Engineer: The target is a cupin from an Acidimicrobiaceae bacterium: MKVSEKSADGPLVRRIEDSDEENWSNNDGLIVRWWTLLSKDRTPSSGLTAGIAEIPVDAVAPERGHSHDQNEIYFILEGEGTLHTKTGKKHVIKGDAIFLPGGEEHHITNTGLETLKLLYVFDTDSFDDVEYVPPCP

The starting minibinder is: METKEELLERLIRYLEAYGSRGEEALKKYEENGIEAFLASVARYFDFEQQMMMKAMMKKLEKYEQ

Here is the predicted structure of the unmutated complex.
């Protein structure tokens, strides 16, 4: 190993089984779960941070969302939901790609009958780079 | 590099932006510590906010080591 070998020199294949599940739970009931697939602090990758999130039915929705400087993509893998922005709501379904430009106030809720599963991607090296900003009054 | 106090202040100001949850957060943090508080309220936030809270908790734990 010559010098700093953080990023991969070729393709990197990651799957959920390569990651630990993360959540806030007491192991009861329906909970939000996520898996980090690509993040420079954990994987030999750079420029993009990505993972999978699962949002259960009946997850509580916040009143307002959040923003951050990084561009973000959601891709809906299963289920359906509602994307909330400062100016409105949009129904989203399996197969939809969602682009969230930096600074856009947003959050997503599960408005379907099954778990909402999505890929999230940030245009930055690591999730630790993302500073969340609450909504303005 | 952000200090422990700066991180705590930023977290408290973030929670205060969501109304009474900020005031409740400060009270519970003072009584029970940050992990117990965040665990009790995280489910009321969306998945990105839950990810952020977990990351902040991990950073705060490192300052205490």

Analyst: Every structure and outcome here comes from computation, with nothing measured.

Engineer: The first variant makes M52D and M53Q in the binder's helix 4, where M52 rests on the target's Y132 and M53 on its W24. What happens?

Analyst: Computed binding goes down sharply, and no reliable pose emerges. Polar side chains may be poor partners for those aromatic rings, though either change could be responsible. The starting design remains the incumbent.

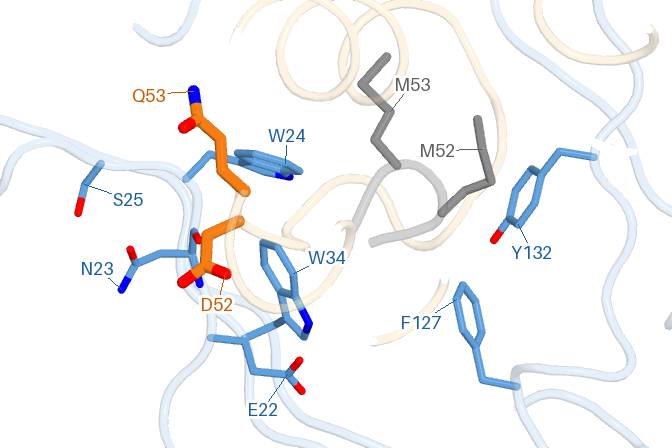
M52D and M53Q, laid onto the earlier pose near the target's W24 and Y132, with old side chains gray, new ones orange and target residues blue. Dashes in these pictures mark polar contacts in a single prediction; the text goes by what most predictions agree on, which may be fewer bonds.

Engineer: What about F45R and K58R? The binder's loop residue F45 grazes the target's V60, while K58 in helix 4 forms a salt bridge with E22, near the positive R42.

Analyst: The pair is expected to hurt. R45 only brushes the target's V32 and V60, and R58 keeps both the bridge and the like-charged neighbor. Binder residues Y18, A39 and Q49 lose some packing, for no evident reason.

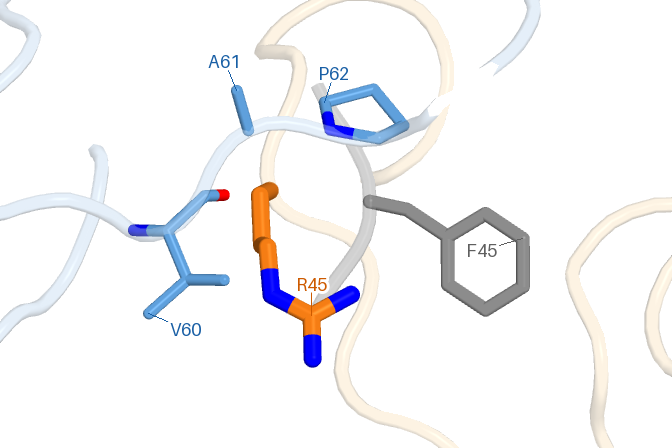
F45R beside the target's V60, A61 and P62.

Engineer: Suppose we make Y44R and E48R. Y44, in the loop, lies on the target's V60. E48, in helix 4, hydrogen-bonds to its H68, Y74, H106 and Y132 and packs against H66, with the acidic E72 close by.

Analyst: This is expected to be a far weaker binder, and its placement is uncertain. Arginine might seem a good match for the target's E72, but it is longer than glutamate and donates hydrogen bonds where glutamate accepts them. That probably disrupts the network, although Y44R may contribute.

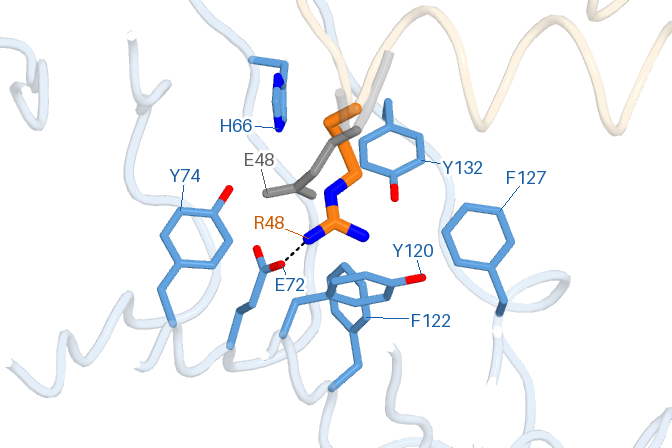
E48R among the target's H66, E72, Y74 and Y132.

Engineer: How do F47W and A55K fare, both in helix 4? F47 fills a target pocket of A53, I55, Y74, I108, L118 and Y120, and A55 touches F127.

Analyst: Computed binding goes down. W47 reaches the target's V32 but leaves I108, and K55 exchanges F127 for a salt bridge with D128. The binder's Q50 also loses its hold on the target's W34 and its backbone hydrogen bond to W24. The bigger ring may sit awkwardly and shift the helix.

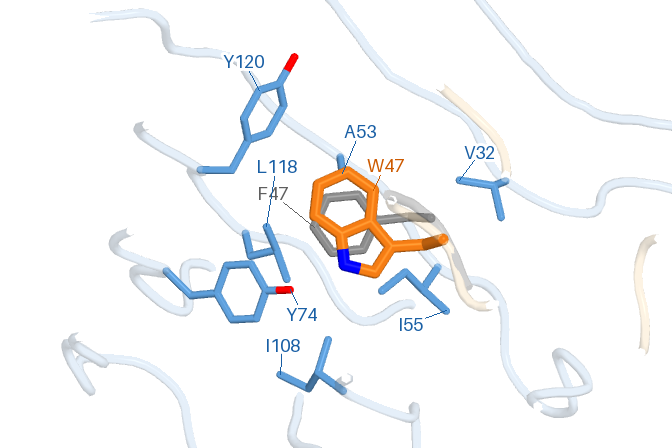
F47W among the target's V32, A53, I55, Y74, I108, L118 and Y120.

Engineer: And M51R with K59V, on the same helix? M51 nestles against the target's W34, Y120 and F127, while K59 just reaches D128.

Analyst: A weaker binder is expected. R51 keeps those aromatic neighbors and adds a hydrogen bond to the target's Y132, but V59 has no lasting contact and the binder's E48 loses its bond to H68. Burying a charge among rings plausibly costs more than the new bond repays.

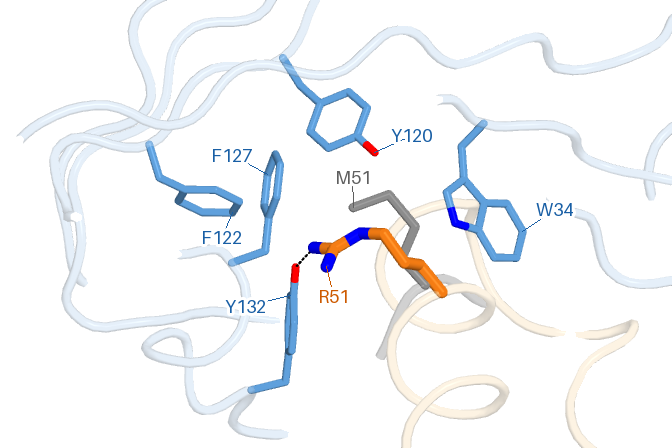
M51R beside the target's W34, Y120, F127 and Y132.

Engineer: What if F47W, in the hydrophobic pocket, comes with K58N, at the lysine that pairs with the target's E22?

Analyst: That is expected to hurt too. W47 gains a hydrogen bond to the target's Y74 but again leaves I108, and N58 makes no stable contact. Both tryptophan variants suggest that the pocket prefers phenylalanine, though the lost salt bridge could also matter here.

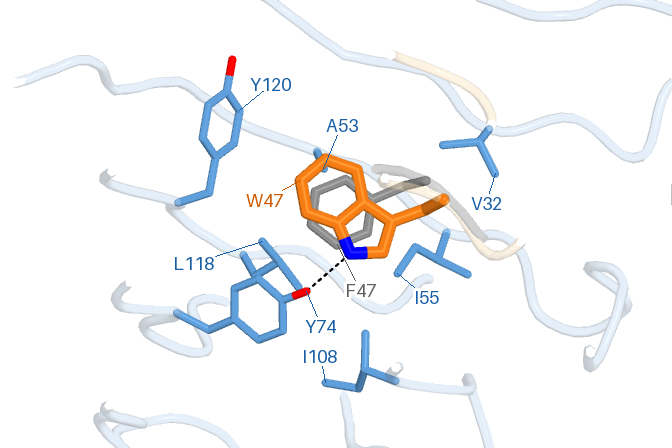
F47W with the target's Y74, I108, L118 and Y120.

Engineer: Take Q50I and M51P. Q50, in helix 4, lies against the target's W24, V32 and W34, with a backbone hydrogen bond to W24. M51 meets W34, Y120 and F127.

Analyst: Computed binding goes down a long way. I50 retains the packing without the hydrogen bond, and P51 reaches only the target's W34. Proline is short and lacks the backbone NH that a helix relies on, so it is the likelier cause.

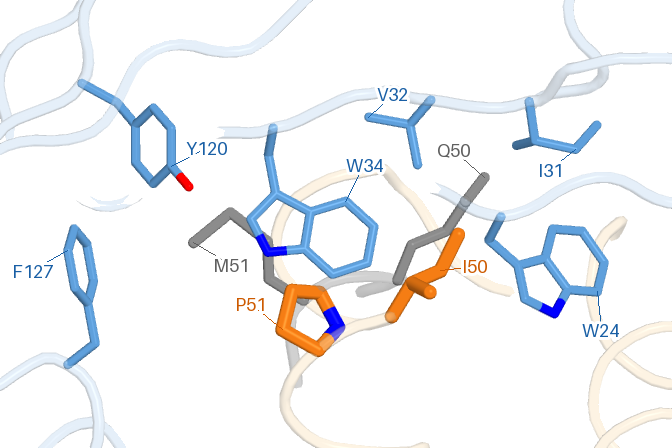
Q50I and M51P near the target's W24, V32, W34, Y120 and F127.

Engineer: What do A42W and M51L do? A42, in helix 3, touches the target's W24, and M51 sits in that same aromatic cluster.

Analyst: They are expected to hurt badly. W42 adds contact with the target's I31, and L51 keeps methionine's partners, but the binder's A39 and the Q50 backbone lose their links to W24. Tryptophan may crowd that ring, or branched leucine may fit less well than flexible methionine.

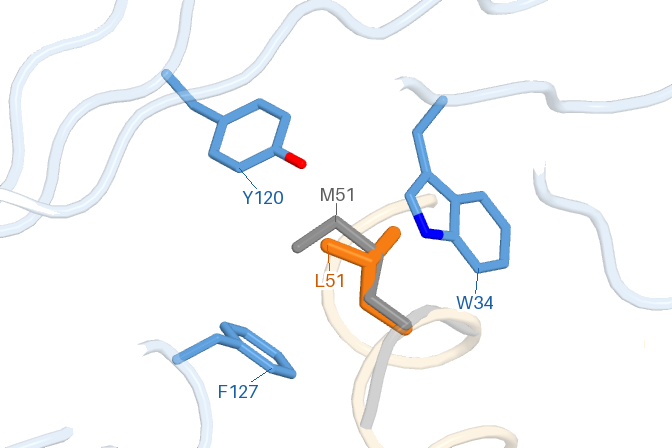
M51L against the target's W34, Y120 and F127.

Engineer: How about Y18W with K54A? Y18, in helix 1, covers the target's P134 and P135 and hydrogen-bonds to the G65 backbone. K54, in helix 4, lies on W24 and W34 and bonds to the N23 backbone.

Analyst: Computed binding goes down. W18 has no persistent target contact, while A54 still touches both tryptophans but drops the hydrogen bond. Aromatic rings stack well on proline, so losing that stacking may account for part of the decline.

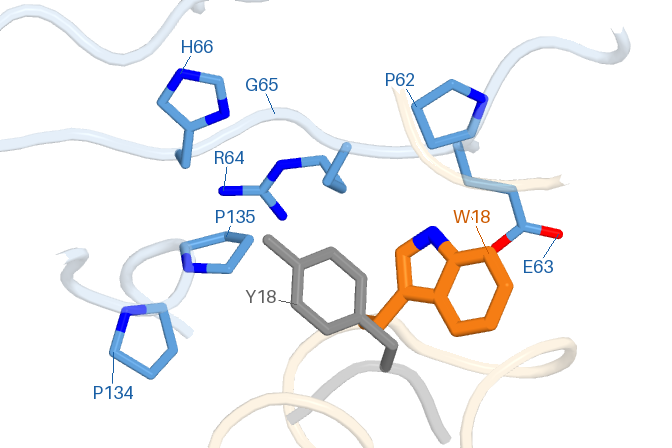
Y18W near the target's G65, P134 and P135.

Engineer: Consider A17Q and L38K. A17, in helix 1, contacts the target's P134, and L38, in helix 3, leans on its W24.

Analyst: The variant is expected to be a weaker binder. Both contacts survive, and K38 adds a backbone hydrogen bond to W24. However, the binder's F37 and V41 replace A39 and A42 against that ring, and its D46 loses a hydrogen bond to the target's H66. Helix 3 seems to settle into a less favorable position.

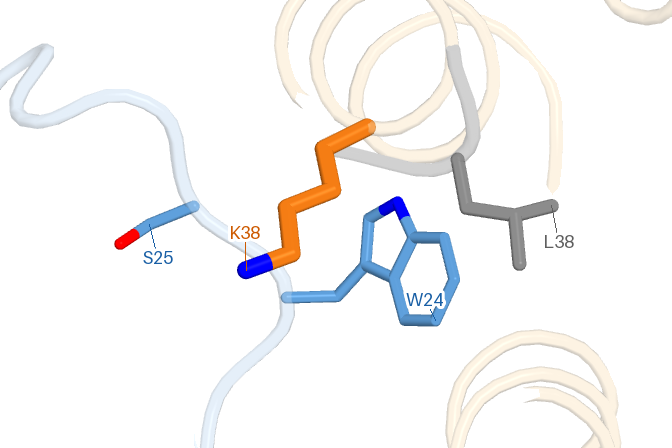
L38K beside the target's W24 and S25, with the old binder laid onto the new pose.

Engineer: And R43W with M51K? R43, in helix 3, skims the target's V60, and M51 packs against W34, Y120 and F127.

Analyst: Computed binding goes down steeply. W43 packs onto V60 and K51 keeps the aromatic partners, while the binder's E48 loses the target's H68 and Q50 loses W34. A buried charge is again a plausible cost. Every replacement of M51 so far scores below methionine, although always alongside another change.

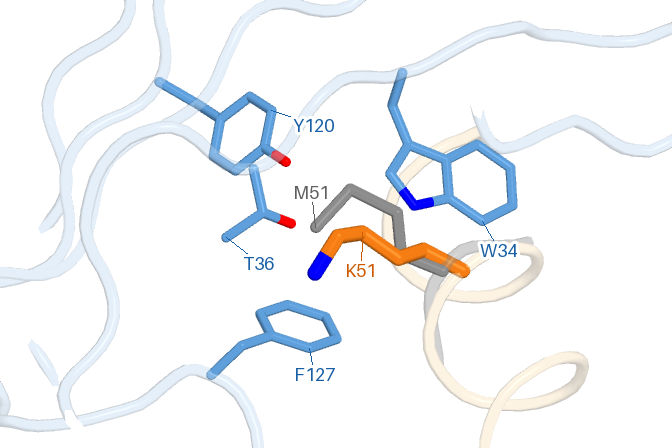
M51K among the target's W34, T36, Y120 and F127.

Engineer: What comes of E48R with M53A? E48 holds the hydrogen bonds to the target's histidines and tyrosines, and M53 rests on its W24.

Analyst: A much weaker binder is expected, with no dependable pose to inspect. E48R gives this result with different partner changes, which strengthens the inference that the site needs glutamate. The incumbent is still the starting design.

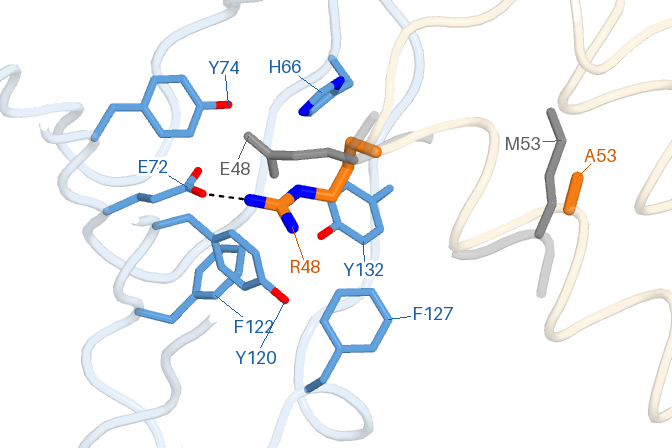
E48R, from the variant with M53A, near the target's H66, E72, Y74 and Y132.

Engineer: What about A39E and Q50M? A39, in helix 3, touches the target's W24, while Q50 contacts W24, V32 and W34.

Analyst: Computed binding goes up, and this becomes the incumbent. E39 only grazes the target's W24 and N26. M50 packs on W24 alone, without the backbone hydrogen bond, and the binder's M52 picks up F127. Other contacts vanish, including the bond from the binder's Y18 to G65. Methionine may suit the tryptophan better than a polar amide does, but the contacts don't explain the gain.

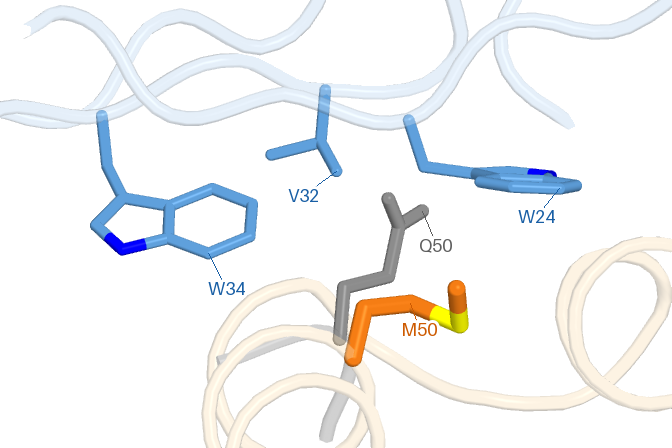
Q50M beside the target's W24, V32 and W34.

Engineer: With those carried forward, how do A17L and E35K fare? A17 touches the target's P134, and E35, in helix 3, now lies against its W24.

Analyst: They are expected to hurt considerably, so neither is kept. L17 still meets P134, but K35 leaves the target, and the binder's M52 loses F127. Leucine may be too bulky beside the proline, or the charge reversal may unsettle helix 3.

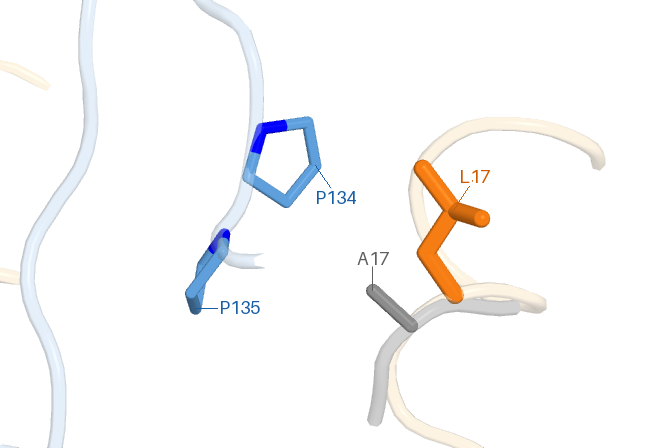
A17L next to the target's P134 and P135.

Engineer: And K54V with A55L? In the incumbent, K54 bonds to the target's N23 backbone and packs on W34, while A55 has no consistent contact.

Analyst: This is expected to be a stronger binder, and it takes over as the incumbent. V54 packs against the target's W24 and W34, and L55 against W34 and F127. The binder's E35 gains a hydrogen bond to W24, though E48 loses its bond to H68. Covering the aromatic patch with nonpolar side chains probably outweighs the lost hydrogen bonds, but the credit belongs to the pair.

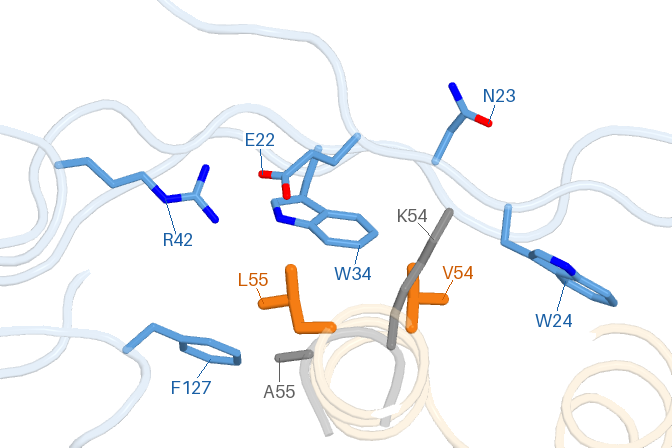
K54V and A55L near the target's N23, W24, W34 and F127.

Engineer: On that design, what do Y18W and I34L do? Y18 covers the target's P134 and P135, and I34, in helix 3, makes no regular target contact.

Analyst: Computed binding goes down sharply, so the incumbent stands. W18 keeps only P134, and L34 remains off the target. As before, tryptophan seems to fit the prolines less well than tyrosine, although I34L could also disturb the binder's own packing.

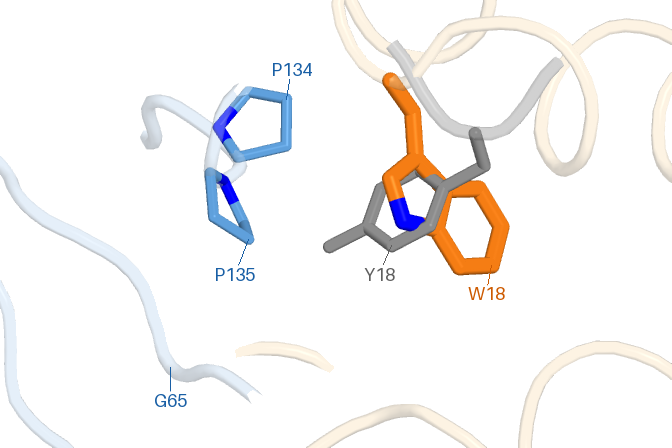
Y18W beside the target's G65, P134 and P135.

Engineer: Which design is best overall?

Analyst: The one carrying A39E, Q50M, K54V and A55L. It is expected to be a far stronger binder than the start, and its interface is predicted with confidence: METKEELLERLIRYLEAYGSRGEEALKKYEENGIEAFLESVARYFDFEQMMMMVLMMKKLEKYEQ

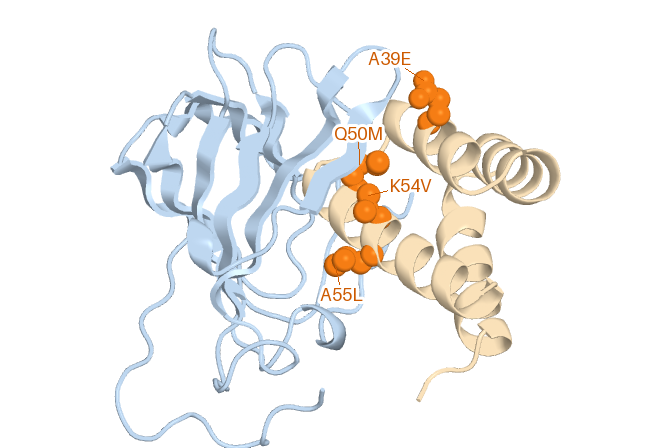
The final complex, with the target pale blue, the binder pale orange and side chains that differ from the start as orange spheres.

Engineer: So what does this target want from a binder?

Analyst: The predictions favor an interface built on helix 4. Binder position 47 takes phenylalanine in the pocket lined by the target's I55, I108 and L118. Position 48 takes glutamate, hydrogen-bonded to the target's H66, Y74, H106 and Y132. Methionines at 50, 51 and 52, valine at 54 and leucine at 55 cover the target's aromatic surface of W24, W34, Y120, F127 and Y132.

Around the edge, they favor the binder's Y14, A17 and Y18 against the target's P134, and E35 and L38 against W24. The binder's E39 and D46 hydrogen-bond to the target's N26 and H66, and its K58 and K59 pair with E22 and D128.

They disfavor arginine at binder position 48, charge or proline at 51, tryptophan at 18 or 47, and larger residues at 17, though all these changes come in pairs, so individual effects are inferred. Overall, close nonpolar fit on the target's rings appears to matter more than an added hydrogen bond or salt bridge.